# Reading the Binding Face of EspC

The surface we are covering is a mostly helical patch on EspC, an excreted virulence factor from Kitasatospora. One helical stretch mixes polar and greasy side chains, another is rich in leucine, and a loop near the N-terminus runs along the edge. Our partner for it is a 73-residue minibinder.

The target sequence: MQDGYRVHPEALDRYAAQLEQASERVLQIMSSLGSIEIPSNAFGLLPDAHGLYTSYQEHHDADLQNCSDLSQLLMDTAEGLSGTAEGYRNIDFDVVRTMEVIPA

The starting binder: SPSFFEVARDLLRGRTPSDETLRSALERARRRAERAGDTDLVDLTDDALEQVDRGRPHEPFPAGVILMVAAVQ

Folding the sequences together gives this model.
């Protein structure tokens, strides 16, 4: 069994901040994407052009949803490192692993 | 092979990938952390890999967190 070691608390703080910053960048991308408005006739007035517009709108909406989901996942993970996972910071990997290495 | 993000998302939502999938993702994350010189993340991935080798030690949540951190680096 490996000797215990400690994860440095400042590293956990750094990772949480990185995840929060990534979430903010995703939100900025989502805001920029959501500000794009394409008129329904931007691809022309023929029936095939309308199908292209519909396809574009569906892809655009899916991208917005994907950004929202990713931003939420990044923020939830950051909170798990910082707040809700205070047990993660307060878990002394050396102590917890030593105490949990119990002969089966 | 699934991306770090996909594996992390599944773990954080309570879906456990196969041991092979999890090991592969952690090994890729370890190599990325090594190239970046992030010794803390290398240590975290090594610990998670050891837990996989031990067959579900205790906290699959740390693996999902580790992989998400690797995904944003």
């Amino acid at each position: 069994m490996q000797d215990g070691y400690r994860v440095h608390p400042e590293a956990l703080d750094r990772y949480a901040a990185q995840l929060e910053q990534a979430s903010e960048r995703v939100l900025q991308i989502m805001s920029s994407l959501g500000s794009i408005e394409i008129p329904s006739n931007a691809f022309g007035l023929l029936p095939d052009a309308h199908g292209l517009y519909t396809s574009y709108q569906e892809h655009h909406d899916a991208d917005l949803q994907n950004c929202s989901d990713l931003s939420q996942l990044l923020m939830d993970t950051a909170e798990g490192l910082s707040g809700t996972a205070e047990g993660y910071r307060n878990i002394d990997f050396d102590v917890v692993r030593t105490m949990e290495v119990i002969p089966a | 092979s699934p991306s770090f993000f996909e594996v992390a998302r599944d773990l954080l939502r309570g879906r456990t990938p196969s041991d092979e999938t999890l090991r592969s993702a952690l090994e890729r994350a370890r190599r990325r952390a090594e190239r970046a010189g992030d010794t803390d993340l290398v240590d975290l991935t090594d610990d998670a890999l050891e837990q996989v080798d031990r067959g579900r030690p205790h906290e699959p949540f740390p693996a999902g967190v580790i992989l998400m951190v690797a995904a944003v680096q």

Every structure and effect here is computed by a predictive model, and none is measured. In each round, a script makes replacements in the best design so far, which we call the template, and the variant is compared with it.

At the start, the binder's first helix rests on target L70 and L73. Its third helix and the preceding loop meet target Y5, V7, A11, R14 and Y15. Its fourth helix lies across the hydrophobic middle, from target L19 and A22 to L74, T77 and L81.

## The third and fourth helices

In round 1, with L44→F + E59→P + P62→F, predicted binding to the target is much lower. Binder L44 sits against target V7 in the starting design, while positions 59 and 62 make no lasting contact. The model cannot place the variant with confidence, so we have no new contacts to explain the loss. We keep the starting design.

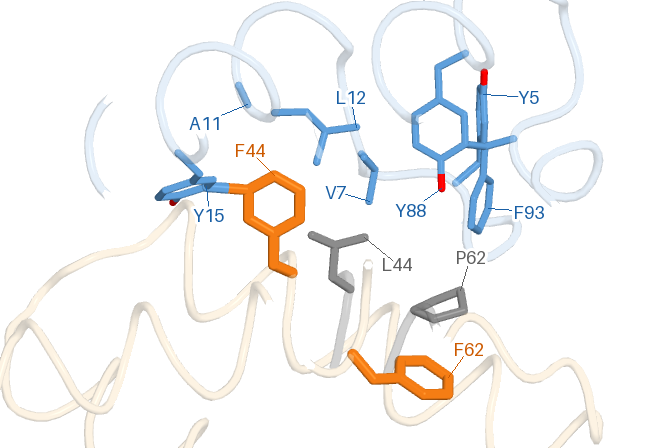
L44→F and P62→F near target Y5, V7 and Y88, with old side chains in gray, new ones in orange and target residues in blue. In every panel, a dashed line is a polar contact in that particular model; a bond that most other predictions lack is treated as absent in the text.

Round 2 brings P62→A + V69→K + V72→T, which, per the model, probably impairs recognition of the target severely. Again no reliable pose emerges. In the template, binder V69 lies on target Y15, and V72 on target L19 and A22. Putting a charge and a hydroxyl on that greasy surface is plausibly costly, though the lost proline could matter too.

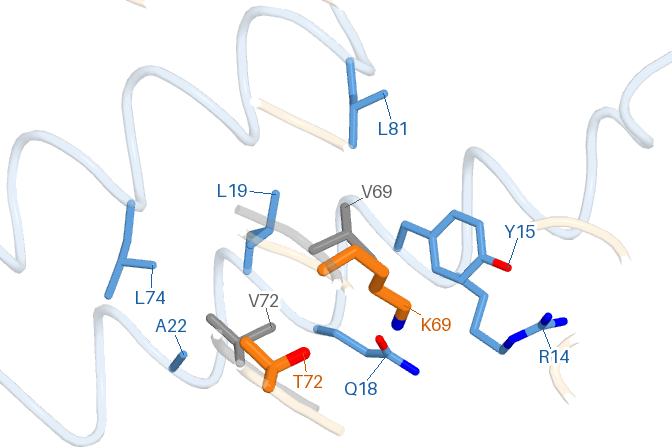
V72→T and V69→K near target Y15, L19 and A22, with the variant laid onto the earlier design's pose.

The change in round 3 is L44→F + E59→P + M68→L, and the predicted verdict is stabilizing for binding. The pose shifts. Binder F44 now reaches target Y5 and M99 instead of V7, and P59 grazes M99. Binder L68 keeps methionine's partners, target L73, L74 and T77, with a less flexible side chain. Binder D47 also gains a hydrogen bond to the backbone of target R6, while V65 leaves target T77.

This becomes the template. Notice that it shares two replacements with round 1, so that loss cannot be blamed on this pair alone.

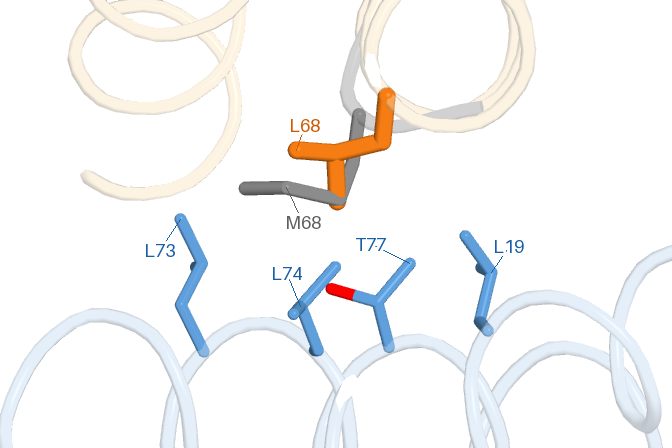
M68→L among target L19, L73, L74 and T77.

## Around the N-terminal loop

For round 4, Q51→P + H58→V + P62→F, computed binding is higher. Binder position 51 gives up its contact with target Y5, as does A48, and position 58 still only brushes that tyrosine. Binder F62 settles against target Y5 and T84, while D43 picks up target R6 through a salt bridge and a backbone hydrogen bond.

Aromatic packing and charge pairing may both help. We carry all three replacements forward, including the F62 that appeared in round 1, so its surroundings seem to matter.

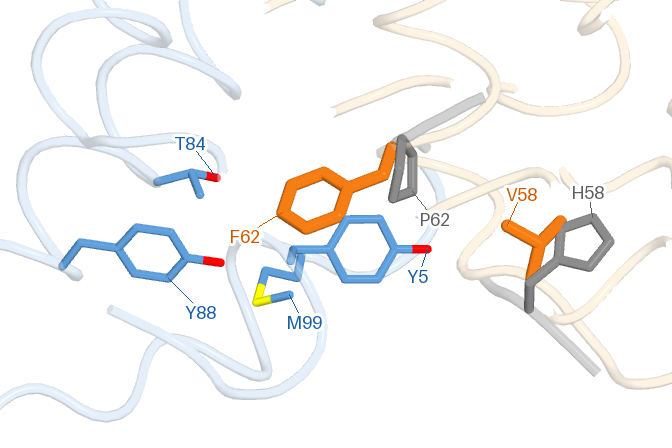
P62→F and H58→V near target Y5, T84, Y88 and M99.

According to the model, round 5's D47→A + F61→A + F62→Q probably does serious harm to recognition. Alanine at binder 47 loses the aspartate's hold on target Y5 and R6. Binder position 61 leaves target G80 and L81 for M99, and Q62 finds no stable partner. The pose moves, and binder D43 releases target R6. Two rings and a charge disappear together, so we cannot divide the cost among them.

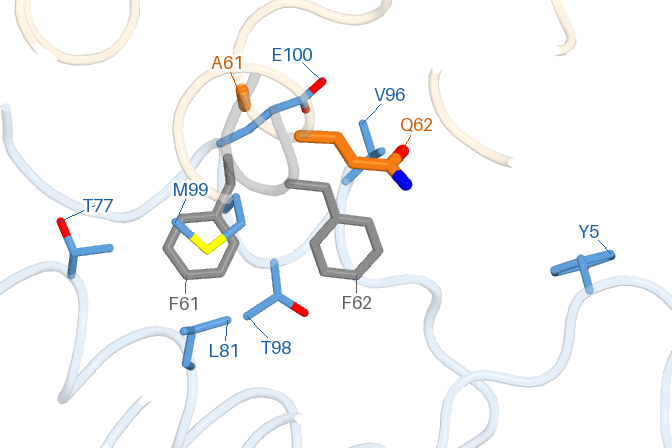
F61→A and F62→Q with target Y5, T77, L81 and M99.

Round 6 tries G14→D + A48→L + F61→W, and the computed verdict is strongly destabilizing. Binder position 14 stays off the target, and L48 loses alanine's faint touch on target Y5. Binder W61 keeps target G80 and L81 and adds T77 and A104. But the pose shifts, breaking the first helix's contacts at binder R9 and L12, along with D43's backbone hydrogen bond to target R6. A larger ring can touch more while, perhaps, unseating its neighbours.

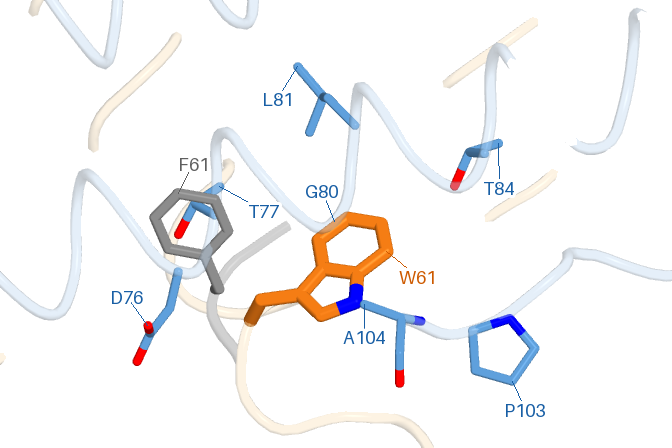
F61→W near target T77, G80, L81 and A104, with the old binder laid onto the new pose.

With F5→I + A48→S in round 7, modelled binding is higher. Binder I5 rests on target L70, just as phenylalanine does. Binder S48 turns a glancing contact with target Y5 into a hydrogen bond, while V72 loses target L19. A small hydroxyl suits a tyrosine neighbour, which makes the serine an attractive explanation, but the two replacements are not tested apart. Both enter the template.

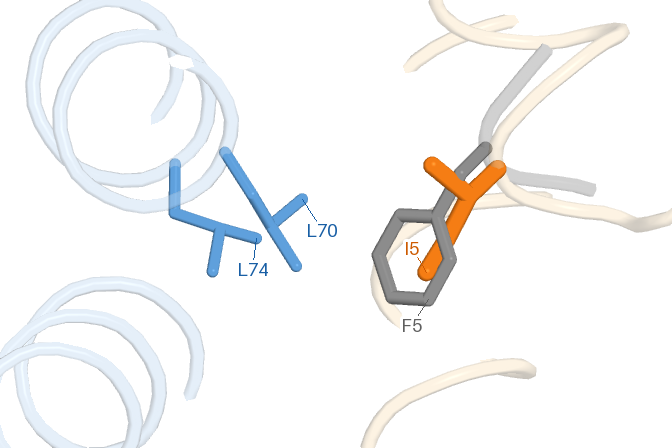
F5→I beside target L70 and L74.

## The leucine-rich helix

Round 8 is P59→K + L68→F + Q73→H, which the model says probably weakens recognition greatly. In the template, binder P59 lies against target Y5, L68 fits among target L73, L74 and T77, and Q73 hydrogen-bonds to target Q18. Three separate parts of the interface are altered, and without a dependable pose we cannot tell which gives way.

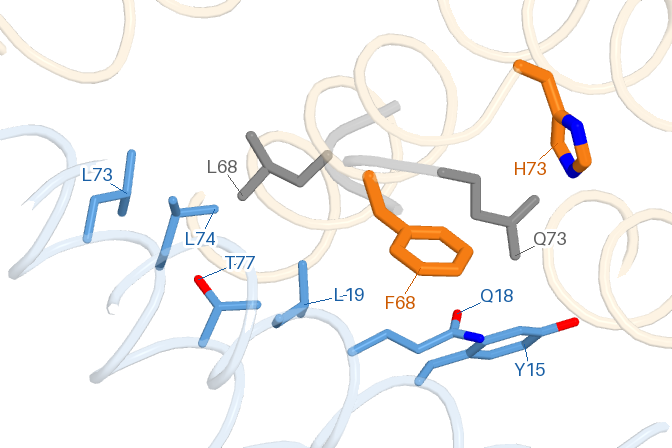
L68→F and Q73→H near target Q18, L73, L74 and T77.

In round 9 the change is L12→V + D40→M + L68→F, and the prediction is strongly destabilizing. Binder V12 still meets target L73. Binder M40 touches target H8 and A11, but a neutral side chain cannot keep aspartate's salt bridge with target R14. Binder F68 holds target L73 and L74, while T77 passes to binder F61, and binder L41 stops packing against target Y15. The missing charge and the bulkier ring are both suspects.

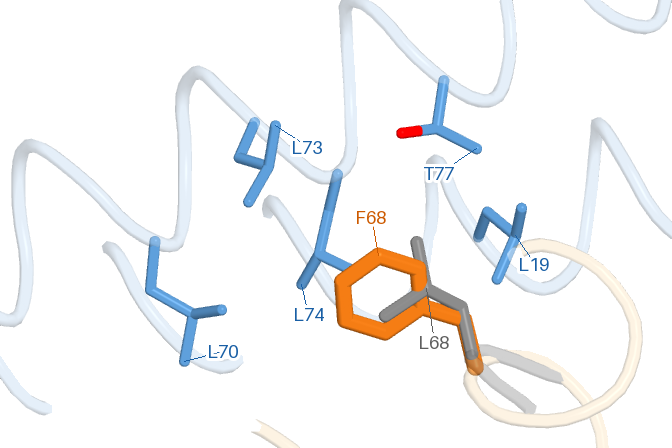
L68→F against target L70, L73, L74 and T77.

For round 10, R9→Y + F61→E + L68→I, expected binding is far lower. Binder Y9 loses the arginine's contact with target L73, and I68 trades target L74 for L19. Binder E61 abandons target G80 and L81, and its neighbour F62 loses target T84. Glycine and leucine offer a flat, nonpolar surface that suits a ring and gives a carboxylate little to pair with, so that may be much of the trouble.

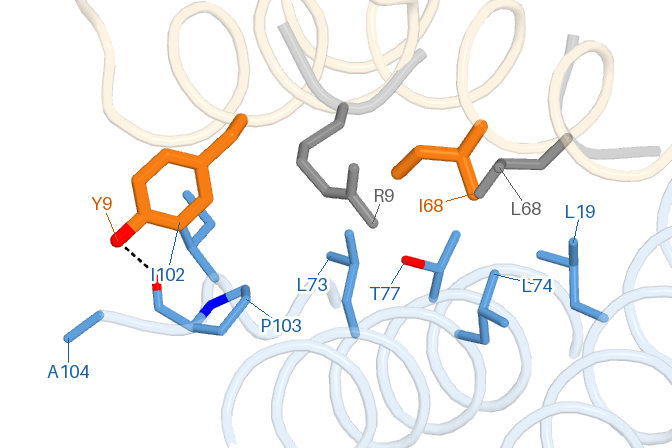
L68→I and R9→Y with target L19, L73, L74 and T77.

Per the model, V58→I + V65→R in round 11 probably impairs recognition sharply. Binder position 58 has no persistent target contact with either side chain. At binder 65, valine touches target L81, and arginine spreads over T77 and G80 as well. The pose shifts, and binder D43 loses target R6. I would suspect the long, charged arginine, which lands on uncharged surface with no salt bridge to compensate.

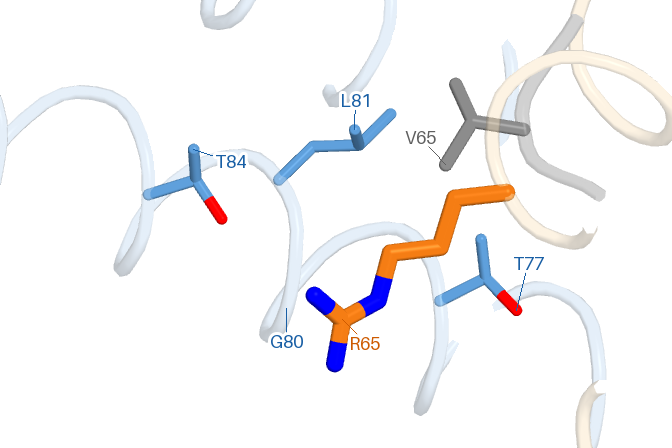
V65→R over target T77, G80, L81 and T84.

Round 12 combines R9→V + D40→S + L68→Y, and the modelled verdict is heavily destabilizing. Binder V9 only skims target L70 and L73. Binder S40 touches target H8 but gives up A11 and the salt bridge to R14. Binder Y68 keeps target L74 and turns toward L19 and A22, the very residues that binder V69 and V72 now lose. The tyrosine seems to take over their space. A few contacts form elsewhere, apparently without making up the difference.

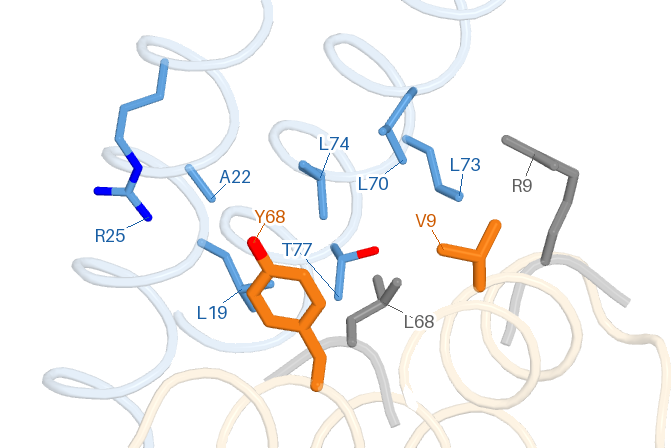
L68→Y and R9→V near target L19, A22, L70, L73 and L74.

## Across the aromatic and charged contacts

For round 13, L12→D + L41→F + F62→P, predicted binding is about steady. Binder D12 still touches target L73, and F41 keeps leucine's packing and backbone hydrogen bond with target Y15. Binder P62 holds target Y5 but not T84. Several other contacts go, including the hydrogen bond from binder S48 to target Y5.

The contacts do not explain why this costs so little. It does caution us against crediting F62 alone for round 4, or treating the serine's bond as indispensable. The template stays.

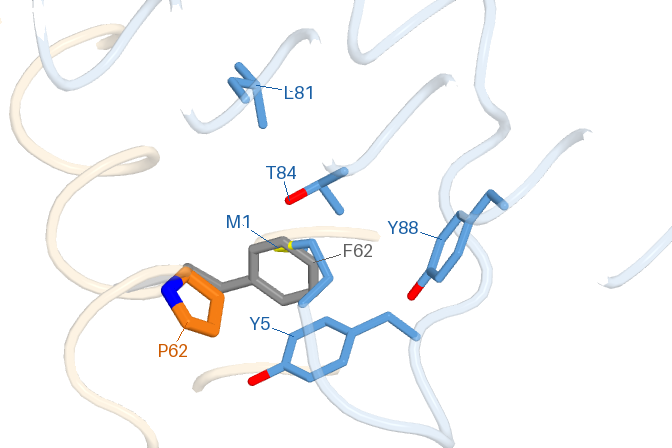
F62→P near target Y5, L81, T84 and Y88.

In round 14, the model suggests that F44→L + D47→E + S48→A probably impairs recognition. The template's F44 spans target Y5, V7 and L12, whereas leucine reaches only V7. Binder E47 keeps target Y5 and the hydrogen bond to R6's backbone, but loses the salt bridge despite having the same charge. Binder A48 cannot hydrogen-bond to target Y5, and binder D43 lets go of target R6. Together, these mild-looking replacements appear to loosen the grip on the loop.

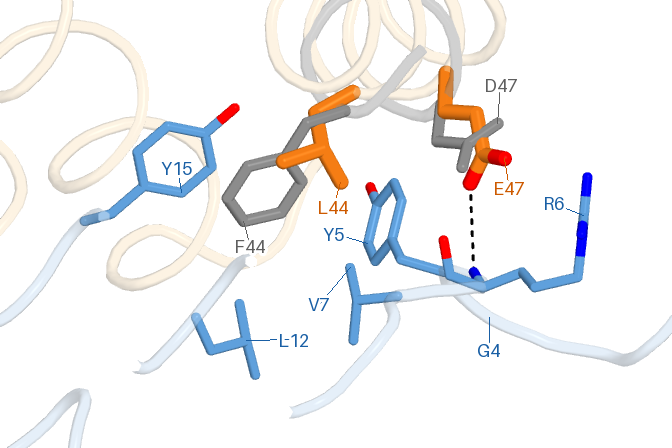
F44→L and D47→E beside target Y5, R6, V7 and L12.

The change in round 15 is R9→K + L12→M + L68→V, and the computed verdict is destabilizing. Binder K9 keeps target L73, while M12 moves from L73 to T77. The shorter V68 touches target L19 and T77 but loses L73 and L74, and binder F61 slips off target L81. Valine may simply lack the reach to fill leucine's place.

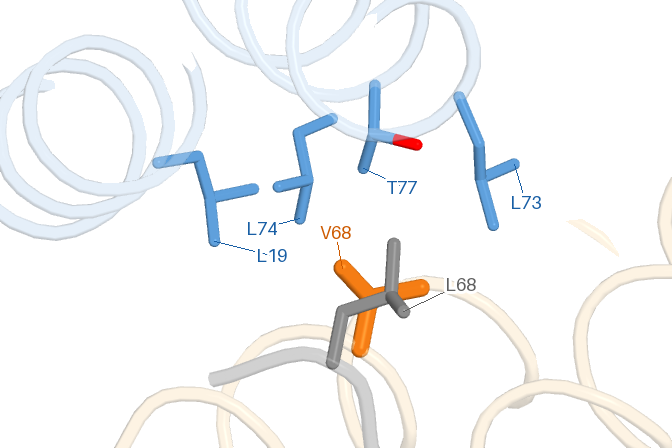
L68→V among target L19, L73, L74 and T77.

With D40→M + L68→Y in round 16, predicted binding is much lower, and the model finds no convincing placement. We remove the charge that pairs with target R14 and put a large, polar-tipped ring where leucine meets target L73, L74 and T77. Each replacement has appeared in an earlier large loss, but neither has been tried alone.

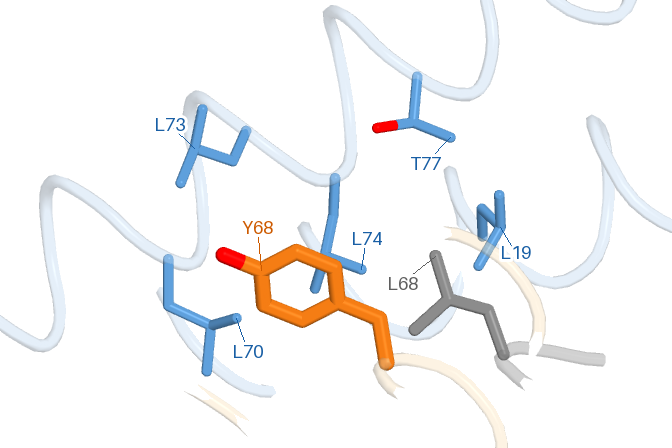
L68→Y near target L19, L73, L74 and T77.

Round 17 makes D43→Y + V72→N + Q73→L, which by the model's account probably reduces recognition. Binder Y43 leaves target R6 to lie against Y5 and hydrogen-bond to Q2, and binder D47 loses both Y5 and R6. Binder N72 exchanges packing on target A22 for a hydrogen bond to R25, while L73 cannot keep glutamine's bond to target Q18. The new hydrogen bonds seem a poor return for the lost salt bridges and packing.

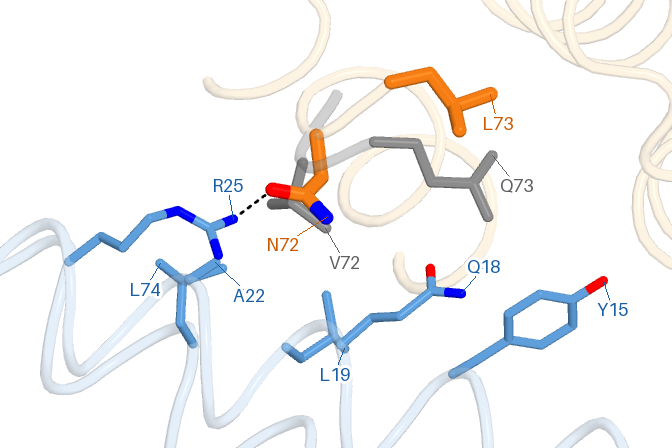
V72→N and Q73→L near target Q18, A22 and R25.

## The whole interface

The best design is the template from round 7. It carries F5→I + L44→F + A48→S + Q51→P + H58→V + E59→P + P62→F + M68→L. Its predicted binding is far better than the starting design's, and the model is confident in its interface.

The final binder: SPSFIEVARDLLRGRTPSDETLRSALERARRRAERAGDTDLVDFTDDSLEPVDRGRPVPPFFAGVILLVAAVQ

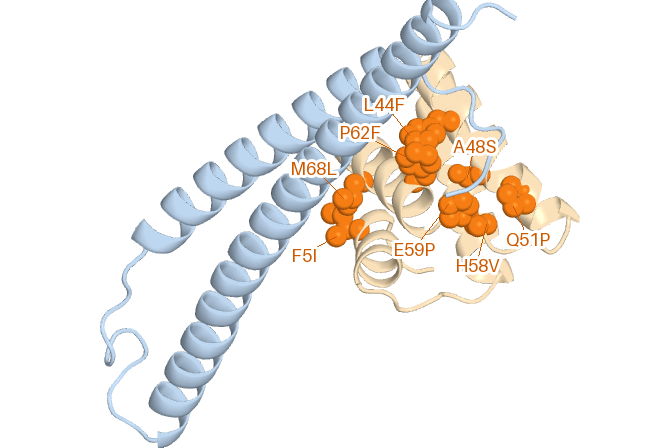
The whole final complex, with the target in pale blue, the binder in pale orange and side chains that differ from the start as orange spheres.

So what does this target want? Replacements always come in groups here, so these are inferred preferences. In the middle, the predictions favor well-fitted hydrophobic side chains: binder L68 on target L73, L74 and T77, F61 on target G80 and L81, and valines at 65, 69 and 72 on target L81, Y15, L19 and A22.

Around the edge, they favor aspartates at binder 43 and 47 for target R6, and at 40 for target R14. Target Y5 is best served by binder F44, P59 and a small residue such as S48. Binder D38 and L41 meet target Y15, and Q73 pairs with target Q18. There appears to be more freedom at binder 12, 41 and 62.

The predictions argue against charges at binder 61, 65 and 69, against removing the aspartates that face the target's arginines, and against aromatic or beta-branched residues at 68. They favor side chains that fit while leaving the neighbouring contacts in place.